Researcher: The target is the probable endolytic peptidoglycan transglycosylase RlpA from a Gemmatimonadota bacterium.

Target sequence: MAEYRVNGVTYRVLDTSYGYEETGMASWYGEQFHGRPTSSMEPFDMNGVSAAHRSLPIPSWVRVTNLSNGRRLVVRVNDRGPFADTDRRIIDLSYGAAVLLGMVEEGVTQVRIEAVEPWQTRTSGC

Starting binder: MILDIYIPKQRIYLRIYKDSSGKYIAHLAFFDKYGYPNELEFIAKNLKEAKKVIKEWAKEFNLKVQ

All structures and binding outcomes here are computed, not measured.

What happens with P37K and L40I in the binder's fourth strand?

Modeller: Predicted binding is far weaker. Binder Pro37 touches target Trp61, Pro118 and Trp119, while Leu40 meets target Leu73 and Leu100. The mutant cannot be placed reliably, so neither mutation can be singled out. The starting design remains the baseline.

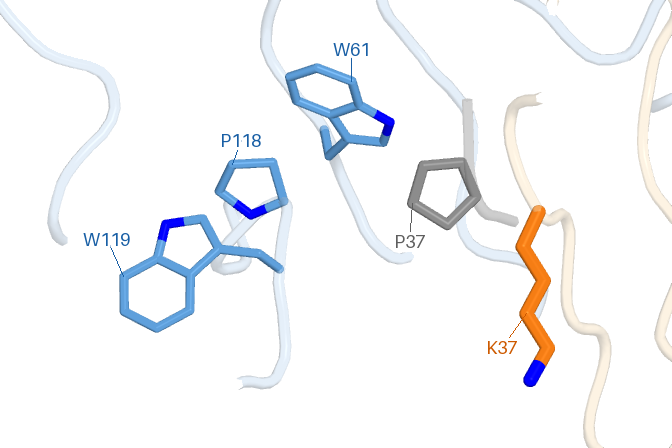
P37K is shown with target Trp61, Pro118 and Trp119, with the old side chain gray, the new orange and target residues blue. These views use one predicted model apiece and draw its polar contacts as dashes; some don't hold up in repeat predictions, and the text doesn't count them.

Researcher: What about P37I with the loop mutation K33E?

Modeller: Predicted affinity increases greatly, making this the baseline. Position 33 has no steady contact either way, and Ile37 loses proline's contacts. The binder shifts, giving up contacts with target Trp119, while its Leu40 reaches target Arg71, Ile43 meets target Arg72, and Glu60 forms a salt bridge with Arg71. Removing proline's backbone constraint may let the strand settle differently, though neither mutation is isolated.

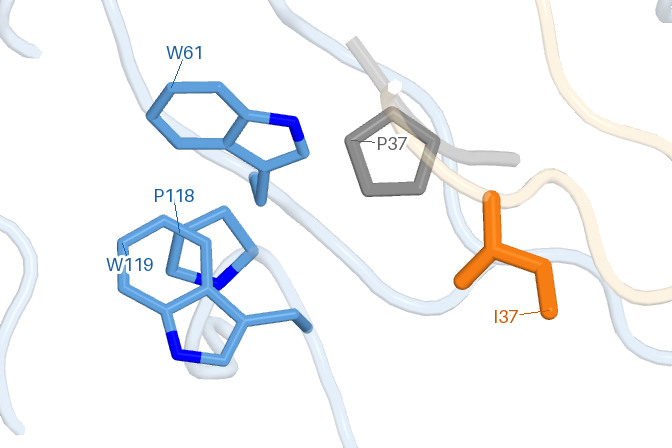
P37I is shown with target Trp61, Pro118 and Trp119.

Researcher: How do Y36Q and E41Q fare in the fourth strand?

Modeller: They are strongly disfavored by the calculation. Binder Tyr36 rests against target Trp61, and Glu41 holds target Arg72 through backbone hydrogen bonding and a salt bridge. Glutamines remove a ring and a charge, possibly explaining why no dependable pose emerges.

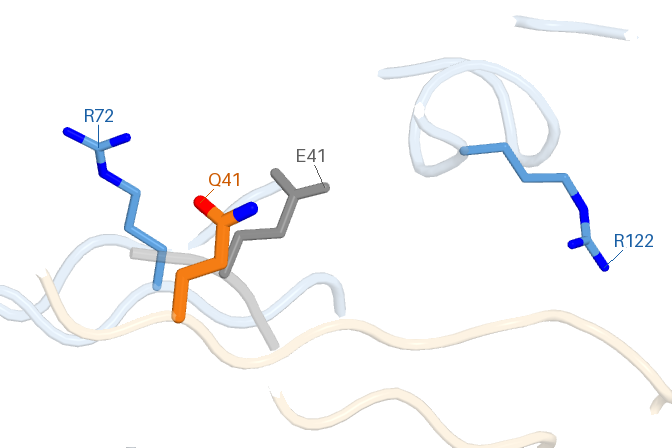
E41Q is shown with target Arg72 and Arg122.

Researcher: And Y36F with F42P, on that same strand?

Modeller: The pair is predicted to destabilize the complex severely, leaving its geometry uncertain. Phe36 retains a ring like the one that meets target Trp61. Pro42 replaces a ring touching target Gly70 and, lacking a backbone NH, could disrupt strand pairing.

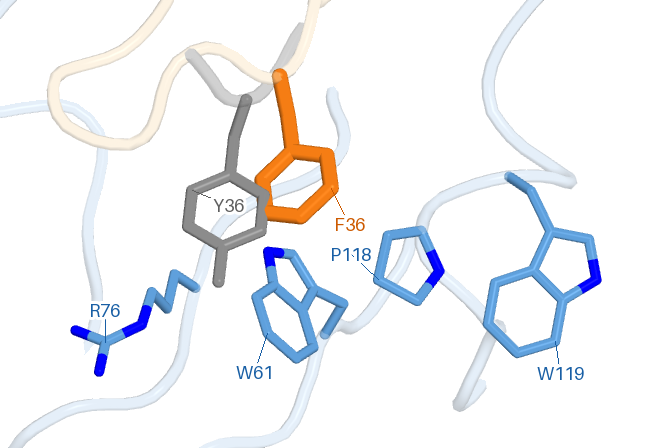
Y36F is shown with target Trp61, Arg76, Pro118 and Trp119.

Researcher: What about F30A in the third strand and W57F in the helix?

Modeller: Predicted affinity decreases sharply. Binder Phe30 sits against target Val49 and Leu100, whereas Trp57 only grazes target Arg71. Alanine may leave that hydrophobic patch uncovered, but there is no trustworthy pose to confirm it.

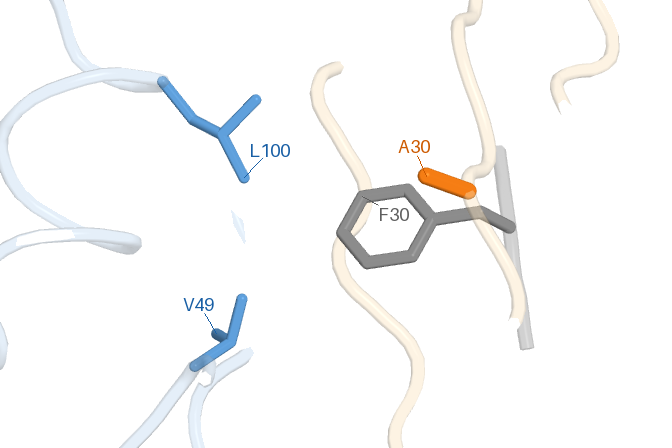
F30A is overlaid on the earlier pose with target Val49 and Leu100.

Researcher: What do E39S and E41F do in the fourth strand?

Modeller: Predicted binding is about unchanged, and the baseline stays. In a shifted pose, binder position 39 trades contact with target Arg122 for backbone hydrogen bonding to target Val74. Phe41 loses the salt bridge but keeps the packing and backbone bond with target Arg72. That salt bridge therefore seems dispensable in this combination.

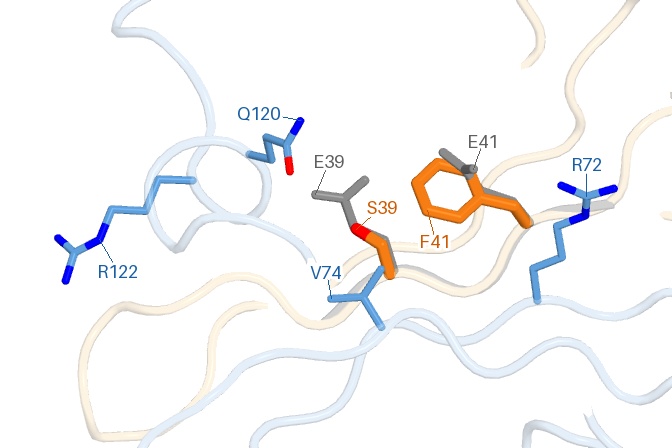
E41F and E39S are shown with target Arg72, Val74, Gln120 and Arg122.

Researcher: How about E33R in the loop and F61Y in the helix?

Modeller: They are expected to reduce affinity greatly, and the mutant's placement is unresolved. Binder Glu33 has no steady partner, but Phe61 lies against target Val99 and Leu100. Tyrosine's hydroxyl may be costly to bury there, though the charge reversal could also matter.

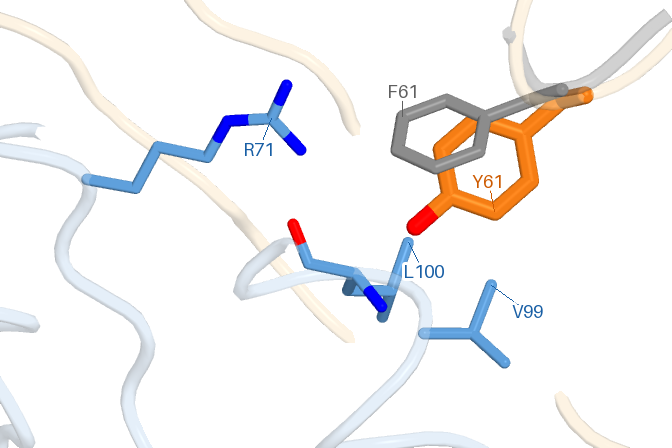
F61Y is overlaid on the earlier pose with target Arg71, Val99 and Leu100.

Researcher: And K18W in the second strand with E60K in the helix?

Modeller: Predicted binding is much weaker, with no reliable arrangement. Binder Lys18 makes no lasting target contact, while Glu60 pairs with target Arg71. Lysine at 60 would plausibly turn attraction into repulsion.

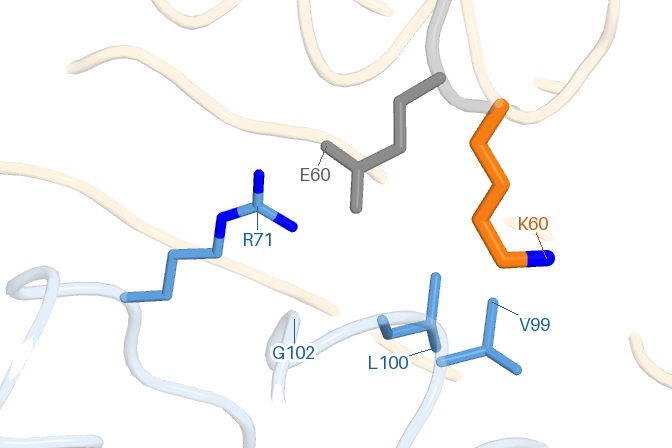
E60K is overlaid on the earlier pose with target Arg71, Val99, Leu100 and Gly102.

Researcher: What follows from F30Y and D32N in the third strand?

Modeller: The calculation heavily disfavors them and cannot settle the pose. Tyr30 adds a polar group to the ring that meets target Val49 and Leu100. Asn32 removes a negative charge that only brushes target Arg76. Either could contribute.

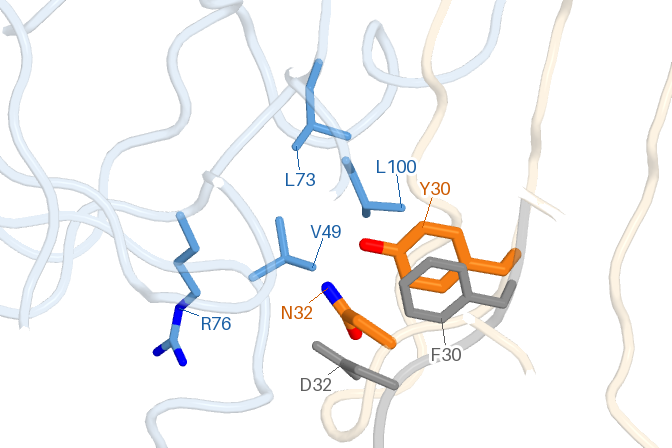
F30Y and D32N are shown with target Val49, Leu73, Arg76 and Leu100.

Researcher: What if F30A comes with E41N?

Modeller: This mutant is predicted to destabilize the complex greatly. It lacks both the ring covering target Val49 and Leu100 and the charge facing target Arg72, and its position is uncertain. Every mutant replacing binder Phe30 fares poorly, suggesting that residue matters, although each carries another mutation.

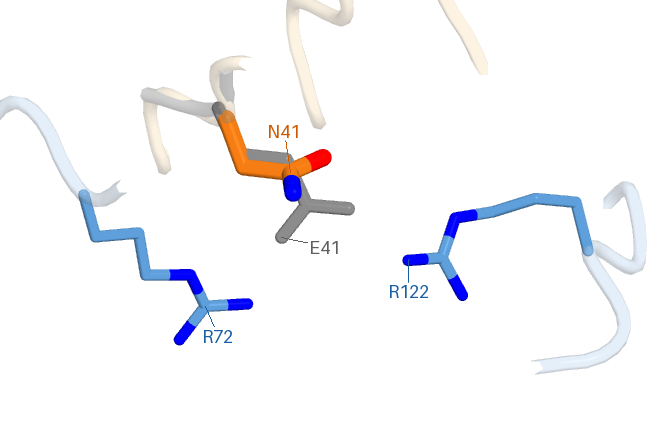
E41N is overlaid on the earlier pose with target Arg72 and Arg122.

Researcher: And E41W with W57N?

Modeller: Predicted affinity decreases steeply, and no convincing pose remains. Binder Trp41 cannot form glutamate's salt bridge to target Arg72. Trp57's faint contact with target Arg71 explains little, but asparagine might support the binder's own helix less well.

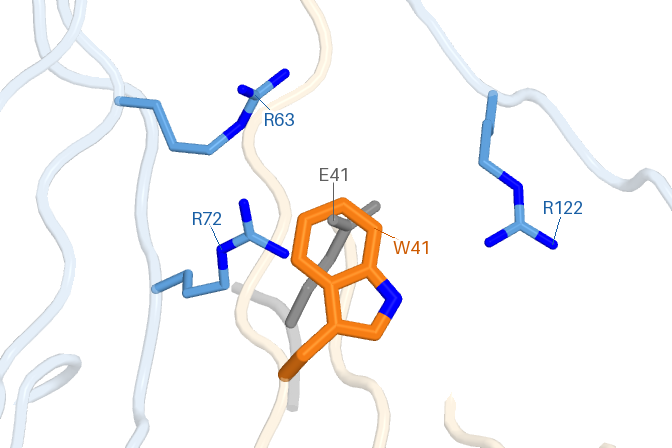
E41W is shown with target Arg63, Arg72 and Arg122.

Researcher: What about H27M in the third strand and E39R in the fourth?

Modeller: Together they are expected to enhance affinity, and both join the baseline. Binder His27 and Glu39 each touch target Arg122; after mutation, Met27 has no steady partner and Arg39 hydrogen bonds to the backbone of target Gln120. Binder Ile37 gains backbone pairing with target Thr121, Phe31 meets target Thr123, and Trp57 settles against target Arg71. A better hold on the target's tail may explain the pair's gain.

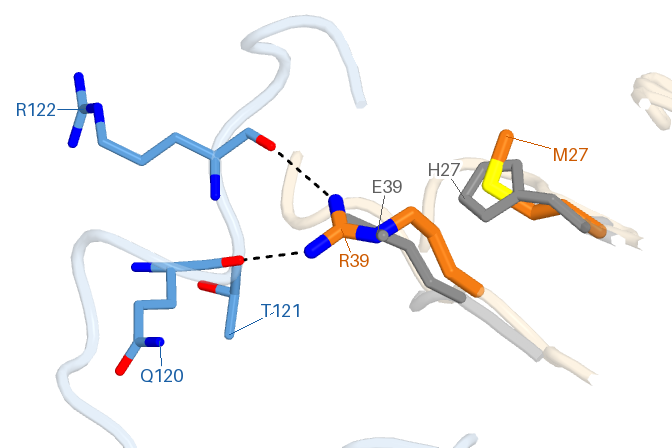
E39R and H27M are shown with target Gln120, Thr121 and Arg122.

Researcher: How do I37N and E60Q compare with that?

Modeller: Predicted binding is far weaker. The binder shifts, Asn37 only skims target Thr121, and Gln60 offers target Arg71 a hydrogen bond in place of a salt bridge. The newly gained contacts of binder Phe31, Arg39 and Trp57 also disappear, suggesting that both regions loosen.

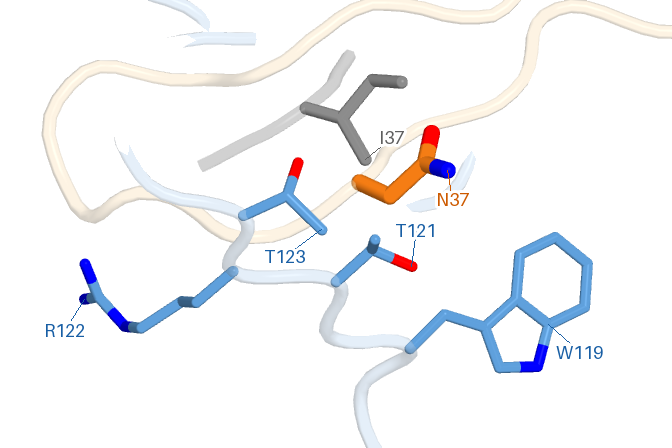
I37N is shown with target Trp119, Thr121, Arg122 and Thr123.

Researcher: What about F31Q in the third strand with F61E in the helix?

Modeller: They are predicted to destabilize the complex severely. Binder position 31 loses target Thr123, and position 61 loses target Val99 and Leu100, a nonpolar surface that probably suits glutamate poorly. Binder Tyr36 gains contact with target Arg76, but the hydrogen bonds to target Gln120 and Thr121 vanish.

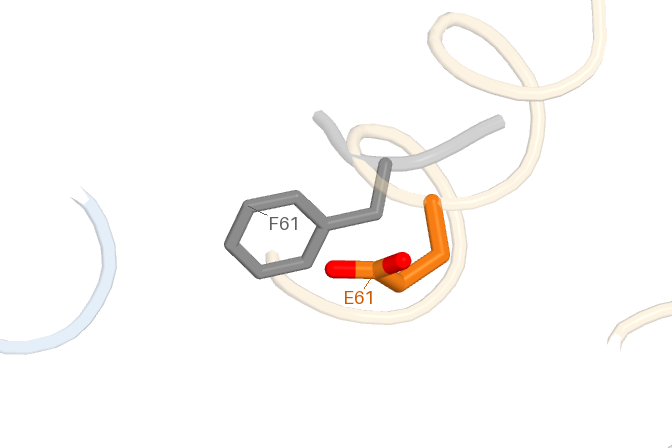
F61E is shown with the old binder overlaid on the new pose and no target residue near enough to draw.

Researcher: And the loop mutation Y34K with E41F?

Modeller: This pair is strongly disfavored by the calculation, with no dependable placement. Binder Tyr34 lightly touches target Glu42 and Arg76, and Phe41 removes the charge paired with target Arg72. Since E41F is tolerated alongside E39S, the cause may be Lys34 or the changed background, which now includes Arg39.

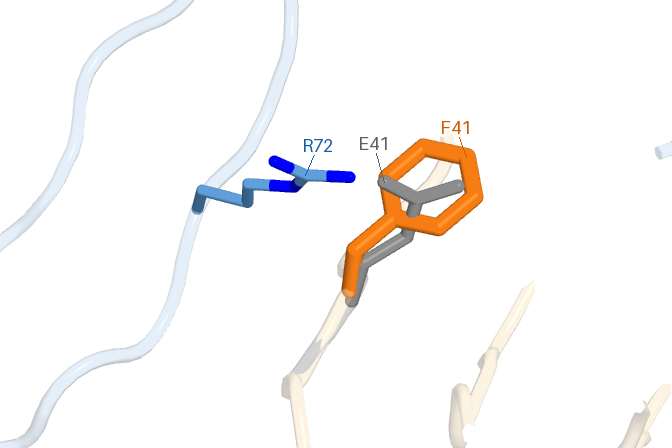
E41F is overlaid on the earlier pose with target Arg72.

Researcher: What does F31E do with L40I?

Modeller: Predicted affinity decreases, so the baseline stays. Binder Ile40 keeps leucine's contacts with target Arg71, Leu73 and Leu100, but Glu31 loses target Thr123. A shift brings binder Ile12 and Phe61 against target Phe44, while Phe30 leaves target Val49 and the hydrogen bonds to target Gln120 and Thr121 break. The new packing apparently does not compensate.

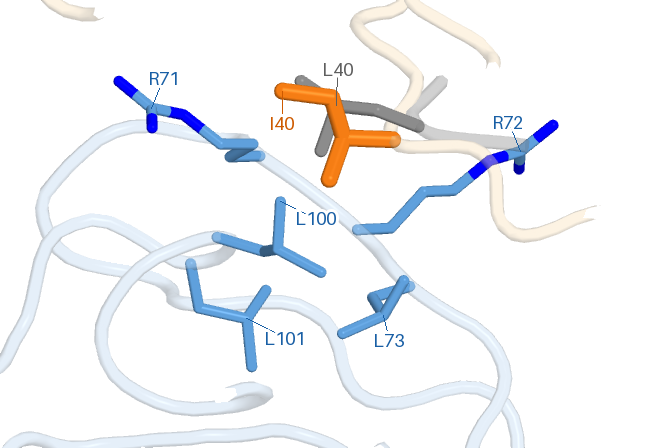
L40I is shown with target Arg71, Arg72, Leu73, Leu100 and Leu101.

Researcher: Which design is best overall?

Modeller: The one carrying H27M, K33E, P37I and E39R. Its predicted binding is far stronger than the starting design's, and its interface is modelled with confidence.

Final binder: MILDIYIPKQRIYLRIYKDSSGKYIAMLAFFDEYGYINRLEFIAKNLKEAKKVIKEWAKEFNLKVQ

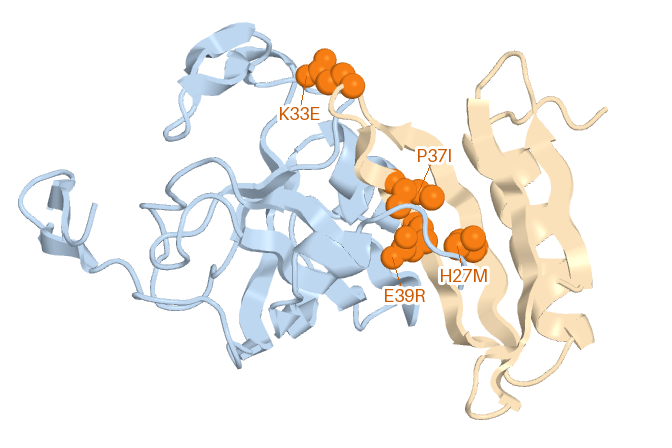
The final complex shows the target in pale blue, the binder in pale orange and side chains differing from the start as orange spheres.

Researcher: What does this target want from a binder?

Modeller: The predictions favor hydrophobic side chains at binder positions 30, 40 and 61, here Phe, Leu and Phe, covering target Val49, Leu73, Val99 and Leu100. Beside them, they favor an acidic residue at binder 60 facing target Arg71, and backbone pairing between binder 41 and target Arg72. Glutamate at 41 adds a salt bridge, though phenylalanine is tolerated in one setting. Binder Arg39, Ile37 and Phe31 hold the target's tail at Gln120, Thr121 and Thr123, while aromatic Tyr36 and Trp57 meet target Trp61 and Arg71.

The calculation disfavors mutants that shrink binder Phe30, add polarity at 30, 31 or 61, remove the negative charge at 60, or put proline in the fourth strand. Because the mutations come in pairs, these preferences for single positions remain inferences.